Scientist: The target is a type II toxin-antitoxin system RelE/ParE family toxin from Spartobacteria.

Target sequence: MHVELLRGAEADLLEVYVRLEEVRPGLGERFYRTLDAAFERLPNYPEMAPVYRGVYRRLVLRPFGFGIFYAIESDRLMVGAILDLRQDPESIERRLSR

Starting minibinder: QPKIDYDNEIERLQKKHGPLKGAKIFVNLLEKILNRQGVQSISKEQKEERKEALKEAKKLEKKLEKEQ

Folding the sequences together gives this model.
């Protein structure tokens, strides 16, 4: 079981990291470490997060309030988005409708 | 599909942290992603784009170090 970070999710990672560093130095690094730990766990527990919509499951990253949106495809975990859960629900839906 | 504006992202870090430190933070971030800690794979095309962005960010970092 392998984690694959699709282009949209990779872009999200970079944008979130930079934005958190703008808020406070070191906060982006804390976000990255929390994300990295989640990516290490997911291959072992691919169904740990509940189904959110359609094929997507949503793993919440606490305490940050971001969601990792992923789908299970054969022997791969396809991460399609990493999104702030406080944003407009329509914006989240737009990202996942692809 | 989303496209990363690397120039914009490094400029944002530079505005917050100063030109050299902002560039160093960005280089470190790109190295972490390429080093695959916590990320098992990205497409070959994504890897090539990231490598080119890292190369440009390192060039900027080196230039700024000479100016300090």
């Amino acid at each position: 079981m392998h984690v694959e970070l699709l282009r949209g999710a990779e872009a999200d990672l970079l944008e979130v990291y930079v934005r958190l560093e703008e808020v406070r130095p070191g906060l982006g690094e804390r976000f990255y470490r929390t994300l990295d730990a989640a990516f290490e766990r997911l291959p072992n527990y691919p169904e740990m997060a509940p189904v959110y919509r359609g094929v997507y499951r949503r793993l919440v990253l606490r305490p940050f309030g971001f969601g990792i949106f992923y789908a299970i495809e054969s022997d791969r975990l396809m991460v399609g988005a990493i999104l702030d859960l406080r944003q407009d629900p329509e914006s989240i839906e737009r990202r996942l409708s692809r | 599909q989303p496209k990363i504006d690397y120039d914009n992202e490094i400029e944002r870090l530079q505005k917050k942290h100063g030109p050299l430190k902002g560039a160093k933070i960005f280089v470190n971030l790109l190295e972490k992603i390429l080093n695959r800690q916590g990320v098992q794979s990205i497409s070959k095309e994504q890897k090539e784009e990231r490598k080119e962005a890292l190369k440009e960010a390192k060039k900027l970092e080196k230039k700024l170090e000479k100016e300090q």

Colleague: All structures and binding effects here are computed predictions, not experimental measurements.

Scientist: The first step is R50L. The binder's Arg50, in helix 3, forms a salt bridge with target Glu10. Which is predicted to bind more tightly, the variant or the starting design?

Colleague: The starting design, so it remains our working design. Leucine finds no lasting contact and the binder shifts, suggesting that the charge pair helps hold this pose.

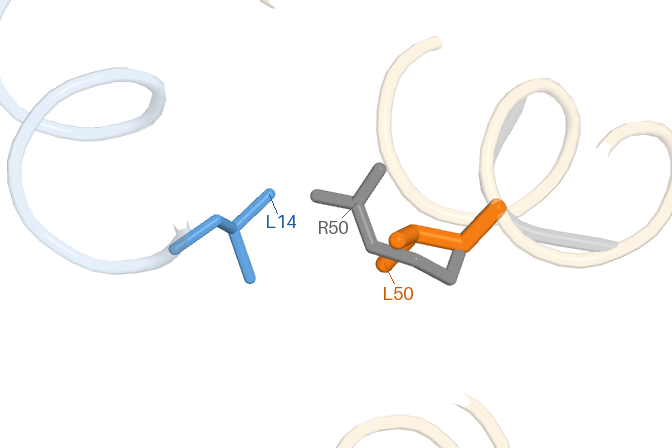
R50L near target Leu14, with the old binder overlaid on the new pose, the old side chain gray, the new orange and target residues blue. These views use one predicted model apiece and draw its polar contacts as dashes; the text goes by what most predictions agree on, which may be fewer bonds.

Scientist: Next is L30R/I42M. Binder Leu30 grazes target Leu14, and binder Ile42 grazes target Leu5. Will the pair strengthen predicted binding?

Colleague: No, it weakens it greatly, and we drop both. No reliable pose emerges, so contacts cannot tell us which edit is responsible.

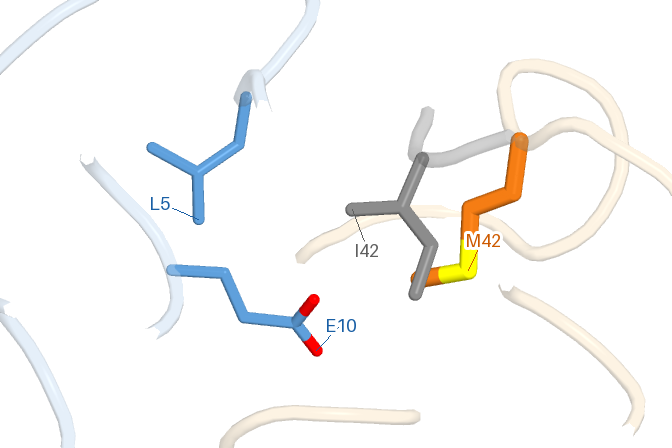
I42M overlaid on the earlier pose, near target Leu5 and Glu10.

Scientist: In Q40K/I42S, the binder's strand residue Gln40 only brushes target Val3, and the loop residue Ile42 brushes target Leu5. Should these go forward?

Colleague: Yes, they boost predicted binding and join the working design. Lys40 makes backbone hydrogen bonds with target Val3 and Leu5. Ser42 also bonds to that Leu5 backbone and rests against target Glu4 and Leu6. Better strand pairing is the likely reason, though this step cannot divide the credit.

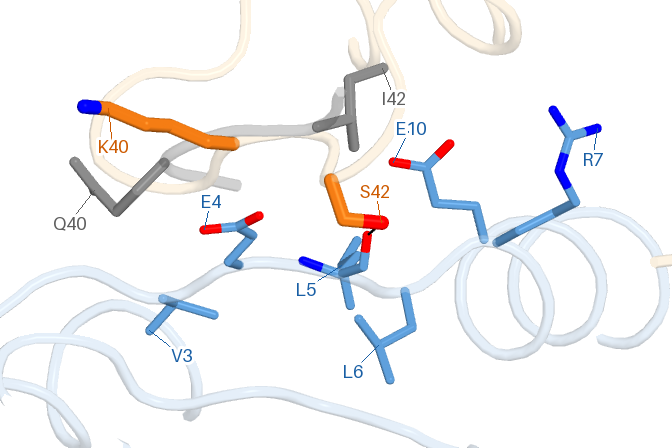
Q40K/I42S beside target Val3, Glu4, Leu5, Leu6, Arg7 and Glu10.

Scientist: R36N changes a binder loop arginine with only glancing contacts to target Leu5, Leu13, Tyr32 and Asp36. Which version does the model favor?

Colleague: Neither, so arginine stays. Asparagine hydrogen-bonds to target Tyr32 and Asp36, but the binder's Ser41 and Ser42 lose hydrogen bonds, perhaps cancelling the gain.

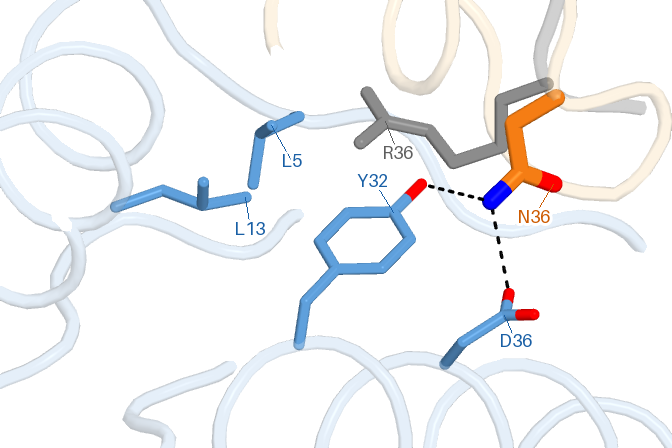
R36N with target Leu5, Leu13, Tyr32 and Asp36.

Scientist: Now E9L, in helix 1. Binder Glu9 lies against target Val18 and close to target Glu15. Is the variant expected to engage more strongly?

Colleague: Yes, much more strongly, and we keep it. Leu9 nestles against target Leu14 and Val18. It probably helps both by removing repulsion between neighboring acids and by covering a hydrophobic patch on the target's helix.

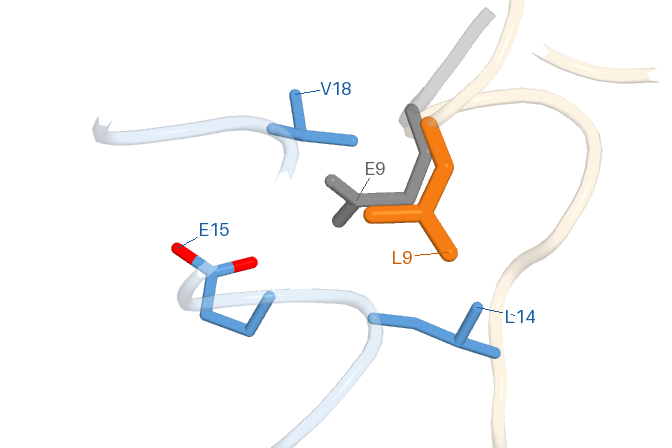
E9L with target Leu14, Glu15 and Val18.

Scientist: What about N28D? Asn28, in the binder's helix 2, has no persistent target contact. Is it worth adopting?

Colleague: It is optional, as predicted binding hardly moves, and we leave it out. Aspartate sits near the like-charged target Glu29, but this position may be too peripheral for that to matter.

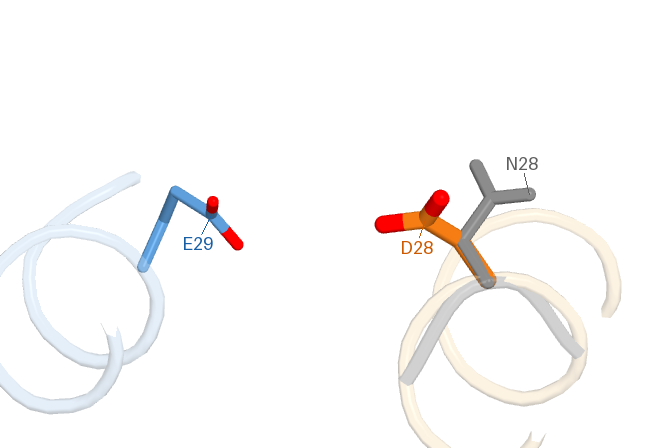
N28D near target Glu29.

Scientist: Next door is L29M. Binder Leu29 leans on target Leu14, Tyr17 and Tyr32. Which residue gives tighter predicted binding?

Colleague: Methionine, which enters the working design. It retains target Leu14 and Tyr17 and trades Tyr32 for Val18. Its longer, flexible chain may fit this hydrophobic surface better than branched leucine does.

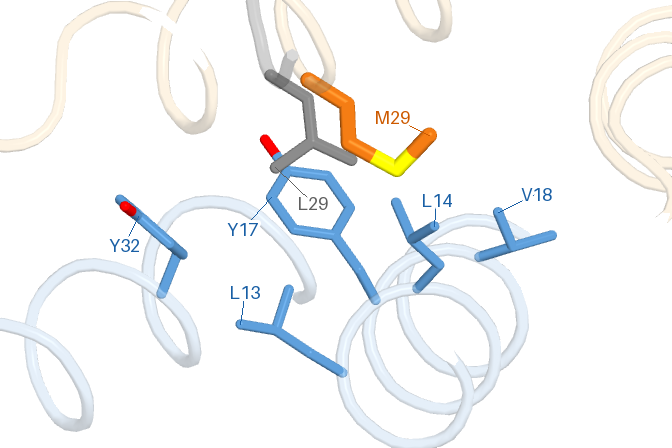
L29M among target Leu13, Leu14, Tyr17, Val18 and Tyr32.

Scientist: Q1N shortens the binder's first residue, which rests on target Arg7. Will the modelled grip tighten?

Colleague: No, it is about the same, so glutamine stays. Asparagine touches the same arginine, and either amide seems to serve.

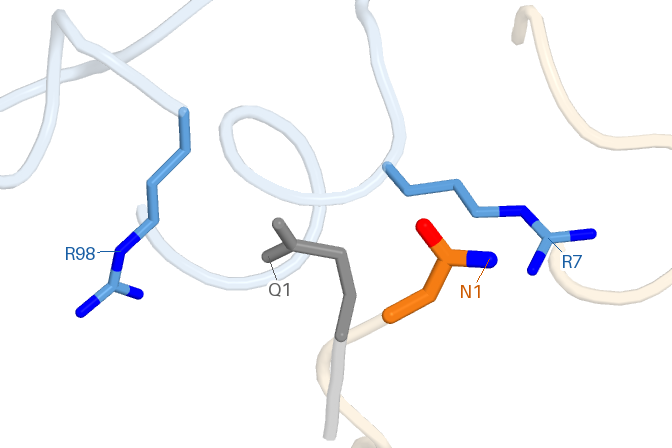
Q1N with target Arg7 and Arg98.

Scientist: Here is R36N again, with binder Arg36 now forming a salt bridge to target Glu10. Should we take it this time?

Colleague: Predicted binding seems unaffected, and we retain arginine. Asparagine gives up the bridge and again hydrogen-bonds to target Tyr32 and Asp36, apparently an even exchange.

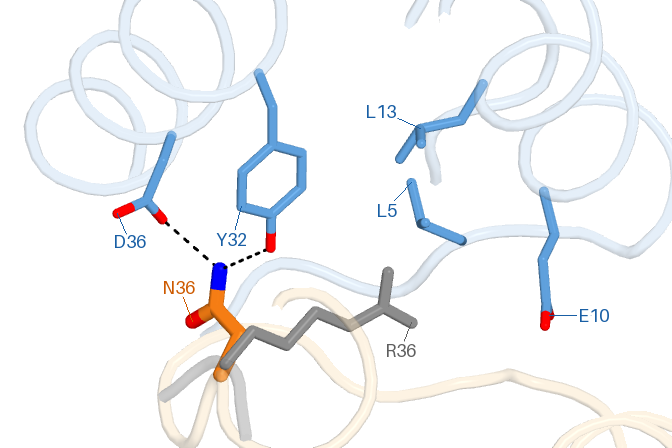
R36N with target Leu5, Glu10, Leu13, Tyr32 and Asp36.

Scientist: I4F/L30Y introduces two aromatics. Binder Ile4 contacts target Ala11 and Leu14, while binder Leu30 just reaches that same leucine. How does the variant compare with the working design?

Colleague: It is predicted to bind far less tightly, and is set aside. Phe4 keeps isoleucine's partners, and Tyr30 touches target Leu14 and hydrogen-bonds to target Glu10, but binder Met29 loses target Val18. The rings may crowd the area, although the contacts don't explain so large a drop or single out either edit.

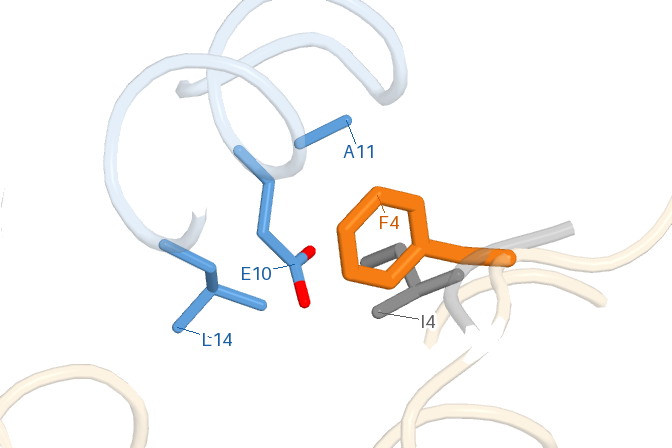
I4F with target Glu10, Ala11 and Leu14.

Scientist: S42I restores the original residue. Binder Ser42 touches target Glu4 and Leu6 and hydrogen-bonds to the backbone of target Leu5. Does isoleucine improve predicted binding?

Colleague: No, it weakens it, so serine stays. Isoleucine keeps target Glu4 and Leu6 and adds Met78, but loses the bonds to Leu5. This isolates position 42, and suggests that hydrogen bonding matters more there than extra hydrophobic contact.

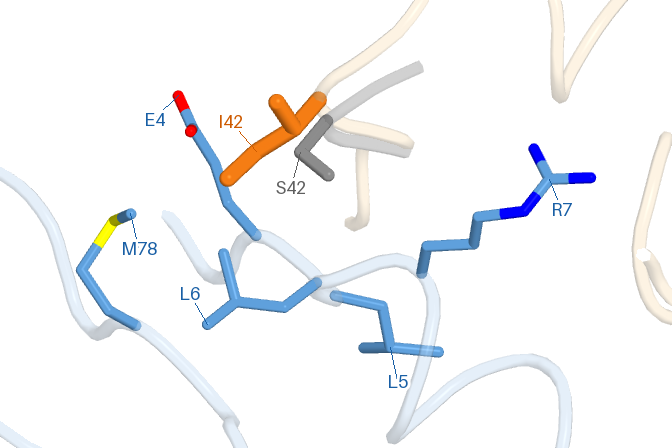
S42I with target Glu4, Leu5, Leu6, Arg7 and Met78.

Scientist: L54H alters a helix 3 residue of the binder that makes no stable target contact. Should it be included?

Colleague: No, it appears to undermine binding in the model. Histidine has no lasting contact either, so the interface offers little explanation. Leucine may support the binder's own fold.

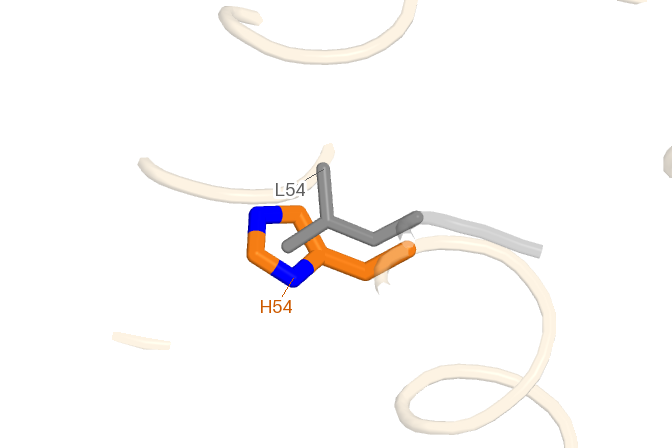
L54H, with no target residue close enough to draw.

Scientist: We return to R50L, with binder Arg50 still bridging to target Glu10. Which version is expected to bind better now?

Colleague: They look equivalent, and we keep arginine. Leucine only skims target Glu10 and Leu14. The bridge that seemed useful at the start may be dispensable now that the interface has better support elsewhere.

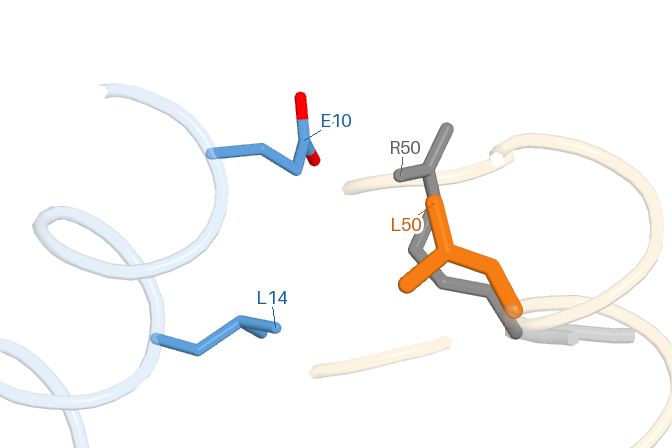
R50L with target Glu10 and Leu14.

Scientist: Next is R12K/Q46R. Binder Arg12 forms salt bridges with target Glu15 and Glu22 and touches Val18. Binder Gln46 contacts target Arg7 and Glu10, hydrogen-bonding to the Arg7 backbone. Will the pair engage more strongly?

Colleague: No, predicted binding is far weaker, so neither is kept. Lys12 still touches target Val18 and Glu22 but loses the bridges. Arg46 loses the hydrogen bond and puts positive charge beside target Arg7. Either could be costly, and we cannot separate them.

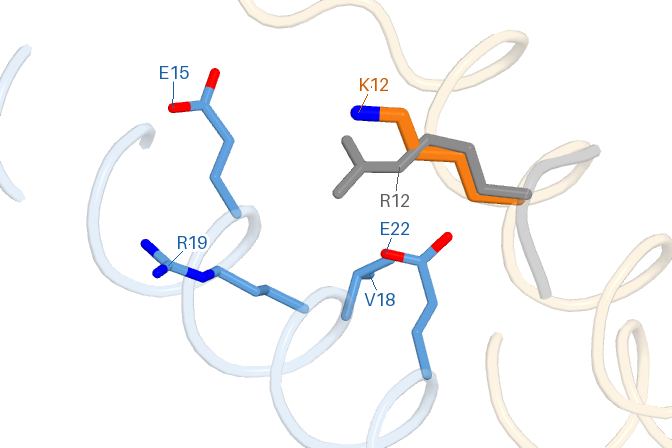
R12K with target Glu15, Val18, Arg19 and Glu22.

Scientist: In S42W/S43Q, binder Ser42 is the residue bonded to target Leu5, and binder Ser43 lightly touches target Arg7. Should these be carried forward?

Colleague: No, predicted binding suffers greatly, and the model finds no dependable pose. Tryptophan may be too bulky beside the target's strand, consistent with isoleucine's showing, but the glutamine could also contribute.

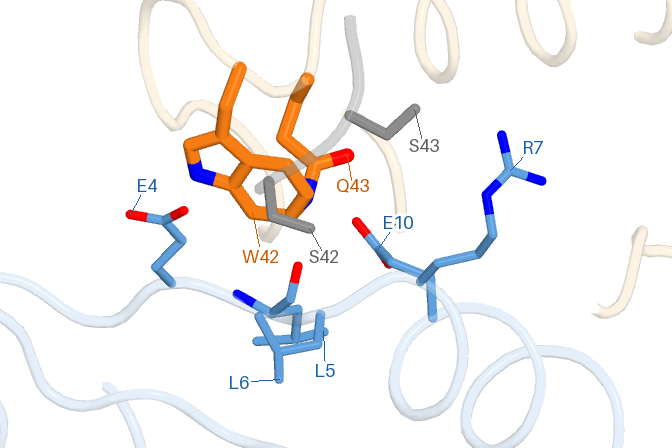
S42W/S43Q overlaid on the earlier pose, near target Glu4, Leu5, Leu6, Arg7 and Glu10.

Scientist: E49Q neutralizes a helix 3 glutamate of the binder that now only grazes target Arg7. Which version is predicted to bind more tightly?

Colleague: Neither, so glutamate stays. Glutamine makes no enduring contact, and there was probably little to lose.

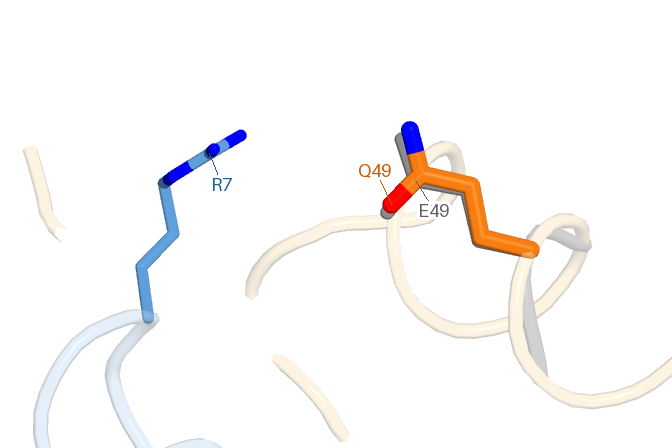
E49Q near target Arg7.

Scientist: Which design comes out best overall?

Colleague: The one carrying E9L/L29M/Q40K/I42S. It has a confidently modelled interface and is predicted to bind far better than the start.

Its sequence is: QPKIDYDNLIERLQKKHGPLKGAKIFVNMLEKILNRQGVKSSSKEQKEERKEALKEAKKLEKKLEKEQ

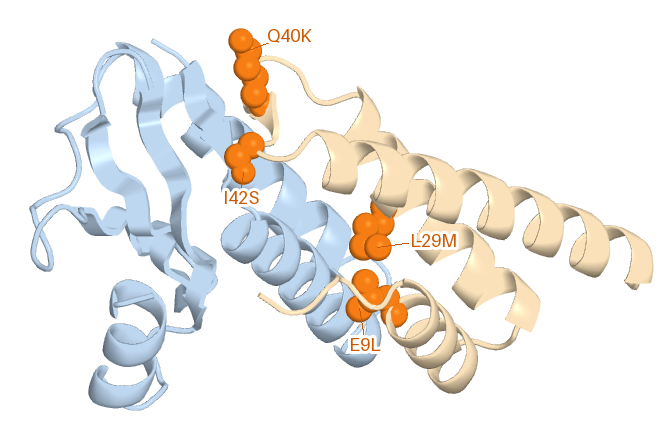
The final complex, with the target pale blue, the binder pale orange and side chains that differ from the start as orange spheres.

Scientist: So what does this target want from a binder?

Colleague: The predictions favor hydrophobic cover over target Leu14, Tyr17 and Val18, especially from binder Leu9 and Met29, with the binder's Ile4, Leu13 and Ile33 around them. They also favor backbone pairing with target Val3 and Leu5, made by binder Lys40 and a small, polar Ser42.

Around that core, the favored design has Arg12 facing target Glu15 and Glu22, and neutral Gln46 beside target Arg7, though these two were only changed together. Binder positions 1, 28, 36 and 49 tolerate the edits tried, as does 50 in the improved design.

The predictions argue against an acid at binder position 9, a large hydrophobic residue at 42 and histidine at 54. They also caution against aromatics at 4 and 30 together, and against the combinations L30R/I42M and R12K/Q46R.